# Designing a minibinder against UPF0201 protein E6K85_03430

The surface this binder covers is a patchwork of helices and loops, with exposed nonpolar side chains lying among polar and charged ones. It belongs to UPF0201 protein E6K85_03430 from Nitrososphaerota, and the sequence shown may be just one domain of that protein. All structures and binding effects described here are computed, not measured.

Target sequence: MRHSKGVAQGGQGQLKKPAISSPIELKVEAPVNPSEDPQKVIDAIANIVERCSPEFRYGSRVVGRAAGSEPLWVLYEQVRSRSAMGVLRRTLLDNRAGDSTWFLLNKQAATAGIAAVIDEEQESPLGPIRVTISCEELDSLIDWLVPEA

Starting binder, 67 residues: NKENRFLTMGSFFRILHDYFKGDDDLNAEAIKYLMETKGIGPAADFEKVTEKELRELIKEFLKEKSQ

Structure prediction before any mutation:
């Protein structure tokens, strides 16, 4: 006799979720230069980090916040398809501080729907998108997002 | 000689910004063409392309778009 509790939720195709019980919090921000359309920056962020409700604030930047792992799904898929897992993993580990880490994306690539992880702000001439991740189980979250090769 | 310099991610995006200044939609289309259709990137693939070659690829993009 087979127990029904052994029926896994697996096989959901490309939708893999981390085995984490702690809340995941995301903050996203990017500068808006005087020559830029704030709505284009909002759209760029929304292309990469879903459900973060990006808003133009303070006359100078877009800010968004999200919870859970689903806002990371575009990034999850793209670092795999673009062979960028190693770069992102190194960055997340280097930037750890307590329960938080952060990384940068090229803003222009994001306008095209491309998650391009960068090491330095000057790799995004119009300023970077900064993504901050906070989670008490941060190491497990990093291992889910960008496991060791 | 700067035009023979291999790309970095920063110089790739700076060249595209300068080339398409004032037309953010066309810039995004060019980025998509170069990175998705032509496969420029990840970082190792940037380093295989010179700035001169990038400008040639931008011209190719514009030719294909006009067709």
């Amino acid at each position: 006799m087979r127990h029904s509790k052994g029926v896994a939720q697996g096989g959901q195709g490309q939708l893999k979720k981390p085995a984490i019980s702690s809340p995941i919090e995301l903050k996203v921000e990017a500068p808006v230069n005087p020559s830029e359309d704030p709505q284009k920056v909002i759209d760029a962020i929304a292309n990469i980090v879903e459900r973060c409700s990006p808003e133009f604030r303070y006359g100078s930047r877009v800010v968004g916040r999200a919870a859970g792992s689903e806002p990371l799904w575009v990034l999850y898929e793209q670092v795999r398809s673009r062979s960028a897992m190693g770069v992102l993993r190194r960055t997340l580990l280097d930037n750890r501080a307590g329960d938080s880490t952060w990384f940068l994306l090229n803003k222009q690539a994001a306008t095209a729907g491309i998650a391009a992880v960068i090491d330095e702000e000057q790799e995004s001439p119009l300023g970077p998108i900064r993504v901050t991740i906070s989670c008490e189980e941060l190491d497990s979250l990093i291992d889910w997002l960008v496991p060791e090769a | 000689n700067k035009e023979n310099r291999f790309l970095t991610m920063g110089s790739f995006f700076r060249i595209l910004h300068d080339y398409f200044k004032g037309d953010d939609d066309l810039n995004a289309e060019a980025i998509k063409y170069l990175m998705e259709t032509k496969g420029i990137g990840p970082a190792a693939d940037f380093e295989k392309v010179t700035e001169k070659e990038l400008r040639e690829l931008i011209k190719e993009f514009l030719k294909e778009k006009s067709q």

At the outset, the binder's first helix places Met9, Phe13 and His17 against the target. Its second helix lays Ala28, Ile31 and Met35 across target Gln108, Thr111, Ala112 and Ile114. Two salt bridges join binder Asp25 to target Lys40 and binder Glu36 to target Arg82. Each mutant is made from the current lead, the best design so far, and compared with it. Substitutions always refer to the binder.

## 1. T37K

Thr37, in the binder's second helix, has no steady contact with the target. In which direction does T37K push predicted binding?

Nowhere; it stays about level. Lys37 makes no lasting contact either, so its charge presumably finds no partner. The starting design remains the current lead.

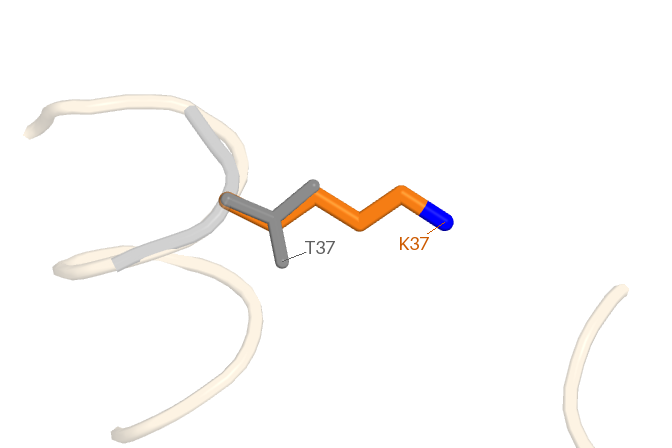
T37K, with no target residue near enough to draw; close-ups show the old side chain in gray, the new one in orange and target residues in blue. These views use one predicted model apiece and draw its polar contacts as dashes; the text counts only contacts that most of the models share.

## 2. H17F

His17, in the binder's first helix, rests against target Leu126. Does H17F make the modelled association less stable?

Yes, it becomes less stable, and the substitution is dropped. The mutant has no reliable placement on the target. Phenylalanine looks like a natural partner for leucine, but this spot may prefer a side chain with some polar character.

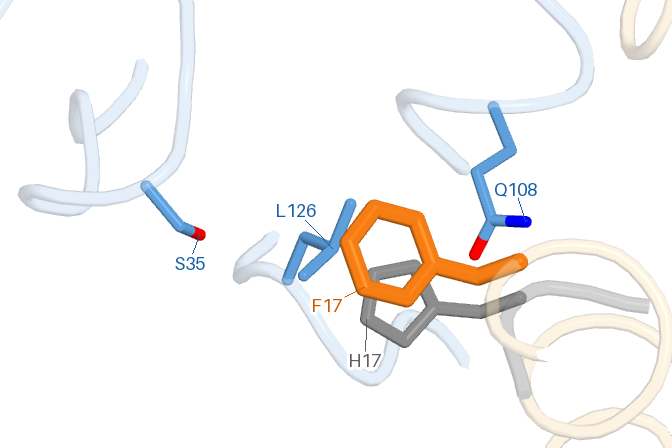
H17F with target Ser35, Gln108 and Leu126.

## 3. N27Q+I31A

In the binder's second helix, Asn27 grazes target Gln108, while Ile31 lies against Gln108 and Ala112. Would you expect N27Q+I31A to destabilise the complex?

Yes, the prediction is a large destabilisation, with no dependable binding arrangement. Trimming isoleucine to alanine plausibly leaves a gap over the target helix, but the longer Gln27 could also be responsible. Neither is kept.

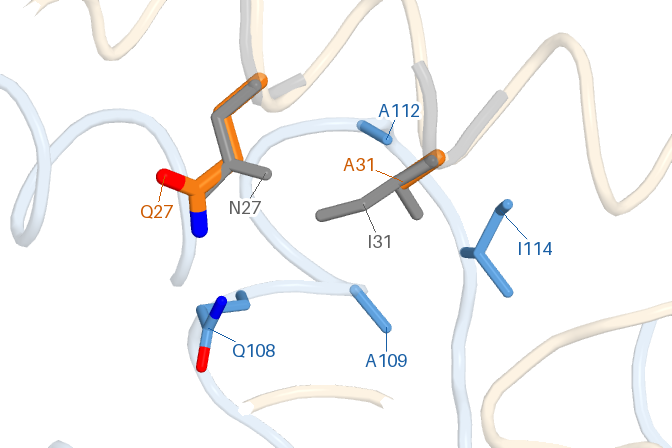
N27Q+I31A, with the mutant laid onto the earlier design's pose, beside target Gln108, Ala109, Ala112 and Ile114.

## 4. F13Y+H17F

Binder Phe13 nestles among target Asn106, Gln108, Ala109 and Pro125 and makes a backbone hydrogen bond with Gln108. Binder His17 touches target Leu126. In which direction does F13Y+H17F push predicted binding?

Downward, so the pair is set aside. The mutant's position on the target is uncertain. H17F alone already does harm, so the result says little about tyrosine's extra hydroxyl, except that it brings no rescue.

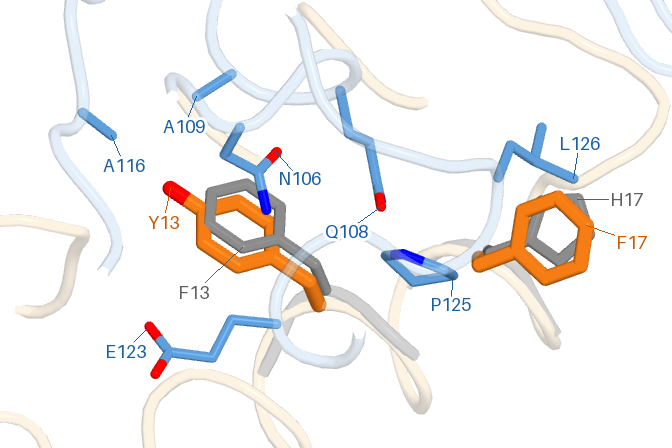
F13Y+H17F with target Asn106, Gln108, Ala109, Ala116, Glu123, Pro125 and Leu126.

## 5. A44E

Ala44 sits in a binder loop and has no steady hold on the target. Does A44E make the modelled association less stable?

No, it becomes more stable, and this mutant is now the current lead. Glu44 forms no steady contact either, so the contacts leave the gain unexplained. An effect on the loop's shape or the binder's overall charge is possible.

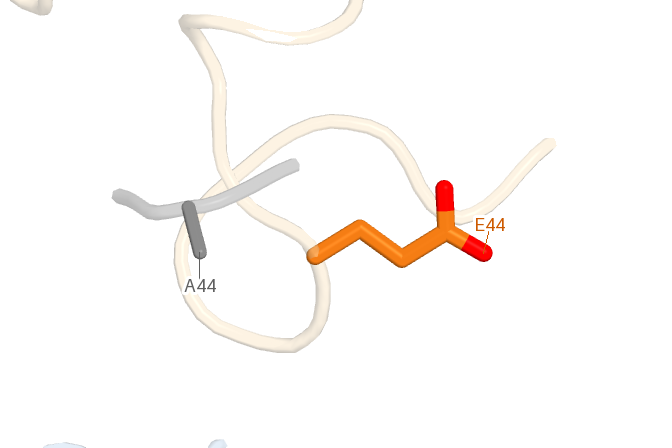
A44E, with the old binder laid onto the new pose and no target residue close enough to draw.

## 6. H17K

In the current lead, binder His17 lies against both Pro125 and Leu126 of the target. Would you expect H17K to destabilise the complex?

Yes, the complex is predicted to be much less stable, and the mutant is rejected. No trustworthy arrangement emerges. In this version of the binder, a flexible, charged chain may be unable to replace the support that the ring provides.

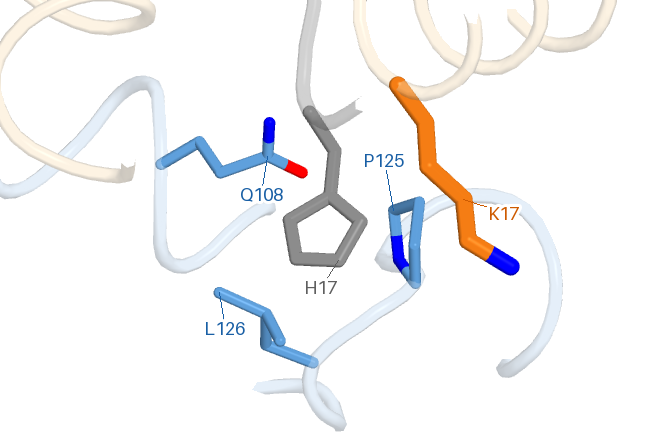
H17K with target Gln108, Pro125 and Leu126.

## 7. H17R

Binder His17, still against target Pro125 and Leu126, is now exchanged for arginine. In which direction does H17R push predicted binding?

Downward, though less steeply than lysine does. Arg17 keeps the contact with Leu126 but loses Pro125. Its flat guanidinium group may imitate part of the ring while covering the loop less well. The current lead stands.

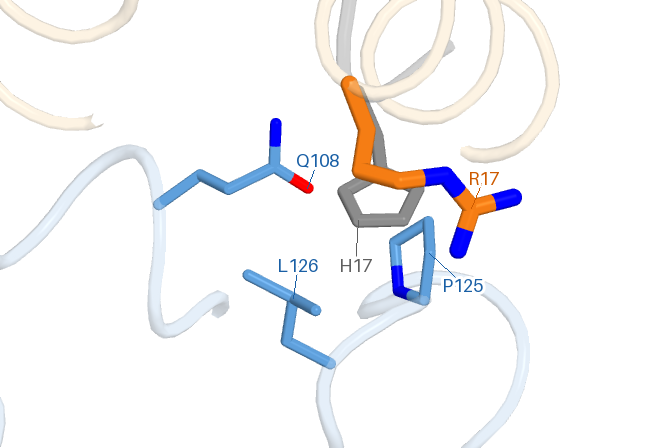
H17R with target Gln108, Pro125 and Leu126.

## 8. F13E

Binder Phe13 now touches target Ala116 as well as Asn106, Gln108, Ala109 and Pro125, and retains its backbone hydrogen bond with Gln108. Does F13E make the modelled association less stable?

Yes, far less stable, and it is discarded. The model cannot place the mutant with confidence. Glutamate probably costs twice, by removing a broad nonpolar ring and by bringing a charge against alanines and proline.

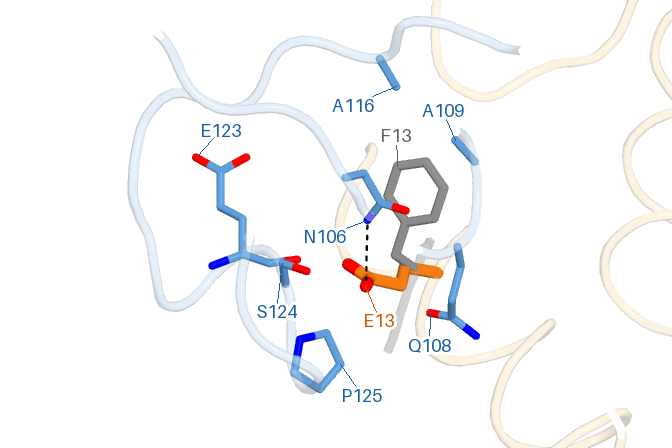
F13E with target Asn106, Gln108, Ala109, Ala116, Glu123, Ser124 and Pro125.

## 9. F13T

The same binder ring, set among target Asn106, Gln108, Ala109, Ala116 and Pro125, gives way to a small, uncharged side chain. Would you expect F13T to destabilise the complex?

Yes, a severe loss of stability is predicted, again without a clear binding arrangement. Since neutral threonine also fares badly, charge cannot be the whole story, and the site likely needs nonpolar bulk. Phe13 stays.

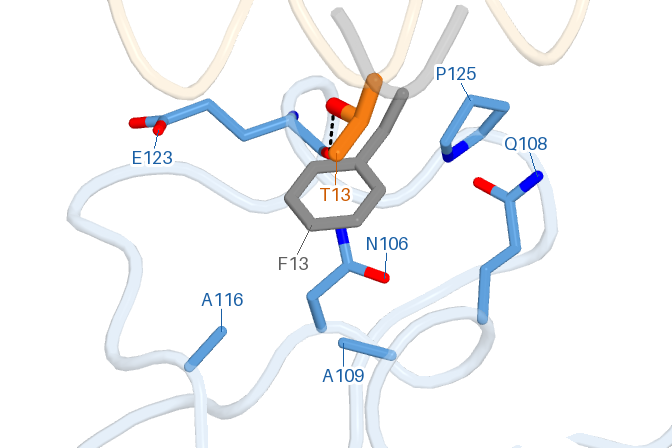
F13T with target Asn106, Gln108, Ala109, Ala116, Glu123 and Pro125.

## 10. M9Y

Met9, in the binder's first helix, leans on target Ile118 and Glu123. In which direction does M9Y push predicted binding?

Sharply downward, so methionine is retained. Where the mutant would sit is unresolved. Methionine can bend to follow a surface, whereas tyrosine's wide, rigid ring may not fit here.

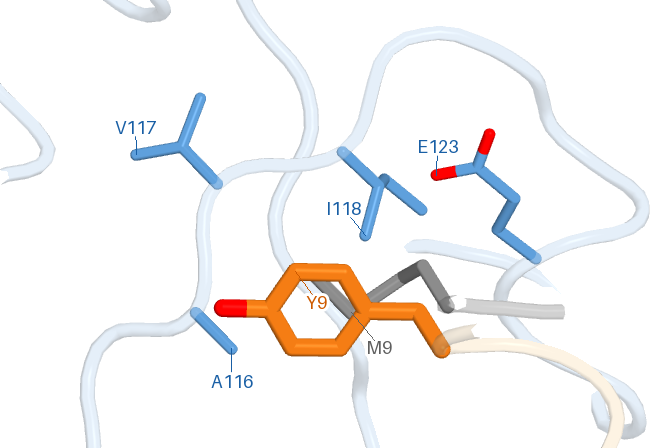
M9Y with target Ala116, Val117, Ile118 and Glu123.

## 11. D24L

Asp24, in the binder's second helix, only brushes target Lys40 and Thr111. Does D24L make the modelled association less stable?

No, it becomes far more stable, and the mutant takes over as the current lead. Leu24 settles against target Glu36, Lys40, Val41 and Lys107. Nearby, binder Asp25 now lies against Lys40, and binder Asn27 both touches and hydrogen-bonds to target Gln108, although binder Met9 loses target Glu123.

Three of leucine's partners are charged, but their side chains have hydrocarbon stems. Together with Val41, these likely form a nonpolar seat that leucine can fill and that aspartate, costly to strip of water, cannot.

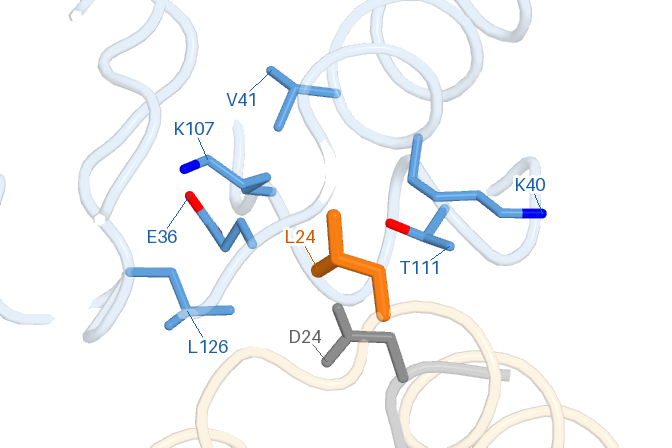
D24L with target Glu36, Lys40, Val41, Lys107, Thr111 and Leu126.

## 12. G22Y

Gly22, in the loop between the binder's first two helices, makes glancing contact with target Ser35, Glu36 and Leu126. Would you expect G22Y to destabilise the complex?

No, stability likely stays about the same. Tyr22 spreads over target Asn33, Ser35, Glu36 and Leu126, but binder His17 loses Leu126 and binder Leu24 loses target Lys107. Gains and losses appear to cancel, and the substitution is not adopted.

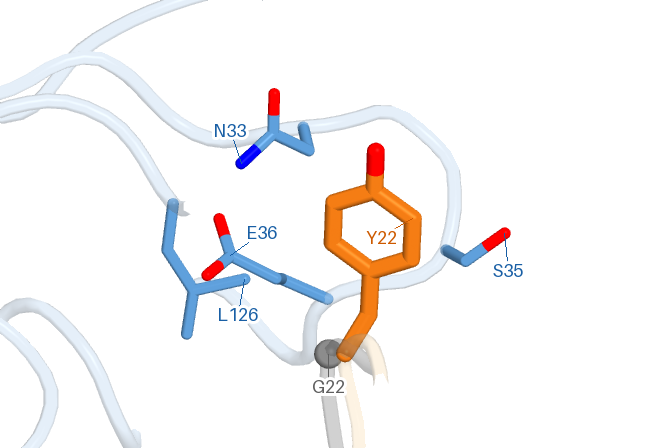
G22Y with target Asn33, Ser35, Glu36 and Leu126.

## 13. H17K+K21G

Binder His17 rests on target Pro125 and Leu126, while Lys21, in the following binder loop, skims Leu126. In which direction does H17K+K21G push predicted binding?

Upward, and both substitutions enter the current lead. Lys17 holds Pro125 and Leu126, Gly21 still skims Leu126, and binder Met9 regains target Glu123.

H17K alone is very damaging in mutant 6, so context evidently matters. Glycine may relax the loop or remove a competing positive charge, or Leu24, absent from that earlier mutant, may anchor the binder well enough for lysine's stem to settle. Neither substitution can claim the gain alone.

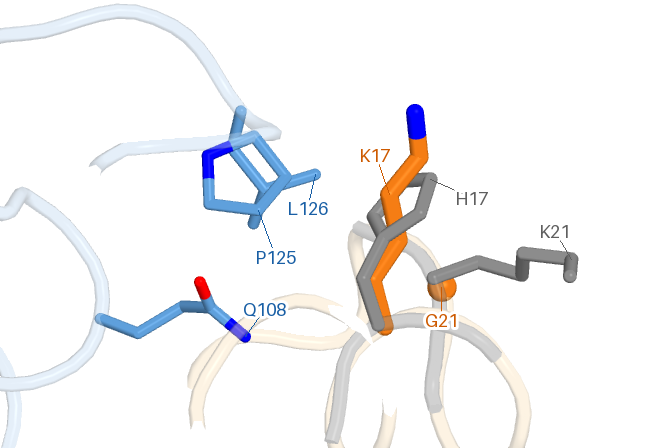
H17K+K21G with target Gln108, Pro125 and Leu126.

## 14. N27H

Binder Asn27 lies against target Gln108 and hydrogen-bonds to it. Does N27H make the modelled association less stable?

No, stability is about the same. His27 preserves both interactions and also reaches target Leu126. Either side chain seems able to serve as a polar partner for Gln108, and the extra contact brings no clear benefit. Asn27 stays.

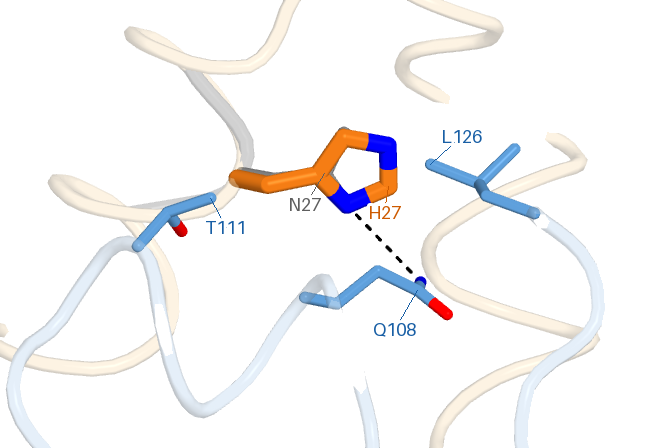
N27H with target Gln108, Thr111 and Leu126.

## 15. N27H+K59E

Binder Asn27 is hydrogen-bonded to target Gln108, whereas Lys59, in the binder's third helix, has no steady target contact. Would you expect N27H+K59E to destabilise the complex?

No, predicted stability hardly changes. His27 again bonds to Gln108 and touches Leu126, and Glu59 finds no partner. Comparison with N27H alone suggests that this charge reversal matters little. The current lead is unchanged.

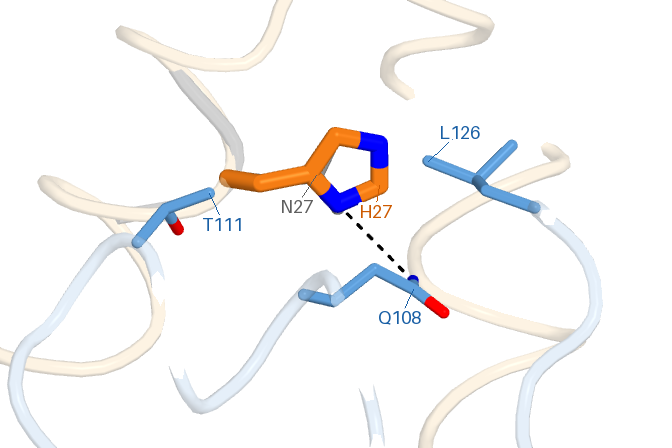
The N27H substitution of this mutant, with target Gln108, Thr111 and Leu126.

## 16. N4D

Asn4, in a loop near the binder's amino terminus, makes no lasting target contact. In which direction does N4D push predicted binding?

Essentially nowhere, and it is not carried forward. Asp4 is similar in size and equally disengaged, so its charge probably has little to act on.

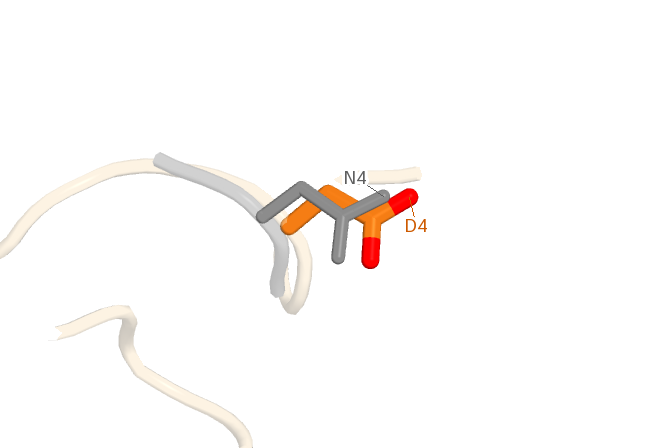
N4D, with no target residue close enough to draw.

## 17. P42G

Pro42, in a binder loop, sits against target Ile114 and Ala116. Does P42G make the modelled association less stable?

No, stability is much the same. Gly42 gives up those contacts, but binder Gly41 gains a backbone hydrogen bond with target Arg82. A more flexible loop may be trading nonpolar contact for a polar one. The current lead keeps its proline.

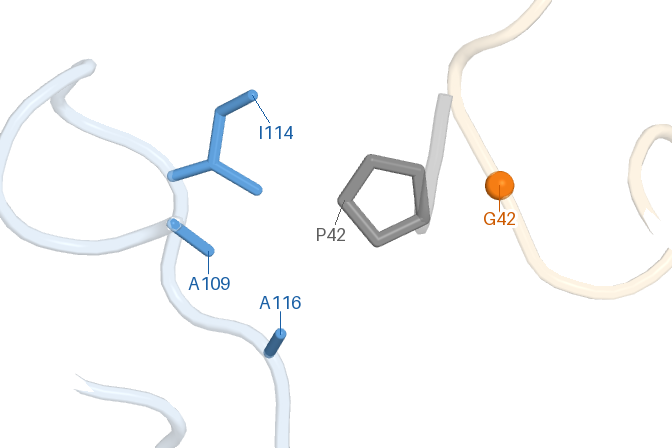
P42G with target Ala109, Ile114 and Ala116.

## 18. E47T

Glu47, another binder loop residue, has no steady partner on the target. Would you expect E47T to destabilise the complex?

No, stability likely stays about where it is. Thr47 does not engage the target either, which suggests that the charge here is dispensable. The substitution is not kept.

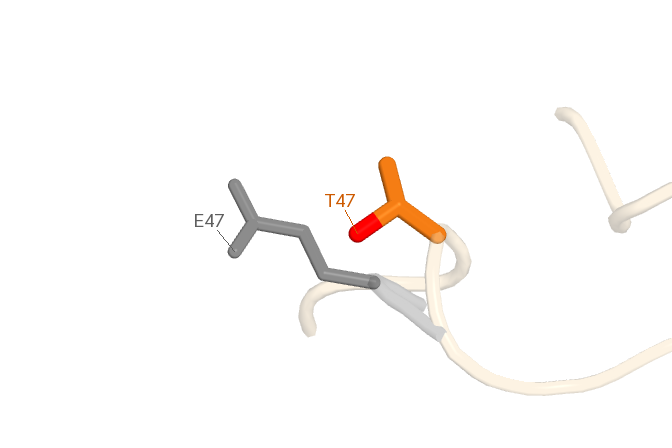
E47T, with no target residue near enough to draw.

## What this target wants from a binder

The best design overall is mutant 13, carrying H17K+K21G+D24L+A44E. It is predicted to bind far better than the starting design, and its interface is modelled with confidence.

Final binder sequence: NKENRFLTMGSFFRILKDYFGGDLDLNAEAIKYLMETKGIGPAEDFEKVTEKELRELIKEFLKEKSQ

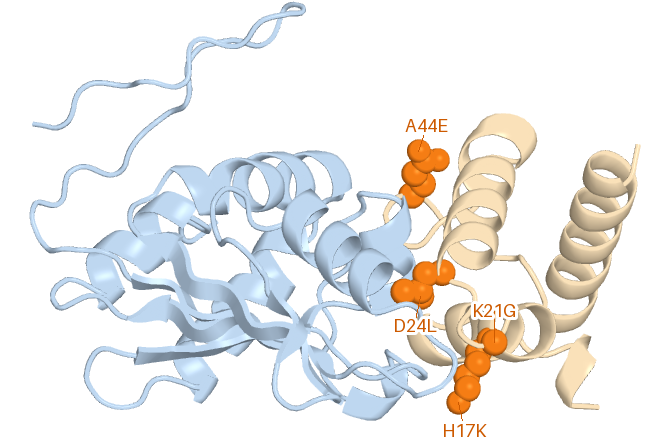
The whole final complex, with the target in pale blue, the binder in pale orange and the side chains that differ from the start as orange spheres.

The predictions favor two well-filled nonpolar anchors. Binder position 13 suits phenylalanine, set among target Asn106, Gln108, Ala109 and Pro125. Binder position 24 suits leucine, which in the final design meets target Lys40, Val41, Lys107 and Thr111 and accounts for the largest predicted gain.

Around these anchors, the predictions favor flexible methionine at binder position 9 and a hydrogen-bonding asparagine or histidine at 27, facing target Gln108. Position 17 covers target Pro125 and Leu126, with histidine preferred in the earlier designs and lysine successful only alongside Gly21 and Leu24. Glu44 helps for reasons the contacts do not reveal.

Binder Ala28, Ile31, Lys32 and Met35 cover target Thr111, Ala112 and Ile114, and binder Asp25 pairs with target Lys40, though none of these is tested alone. Binder Pro42 adds contact but appears replaceable.

The predictions argue against small or charged residues at binder position 13, tyrosine at 9, phenylalanine or arginine at 17 in the backgrounds tried, and N27Q+I31A as a pair. They offer little reward for extra contacts at 22 or 27, or for the charge changes at 4, 37, 47 and 59.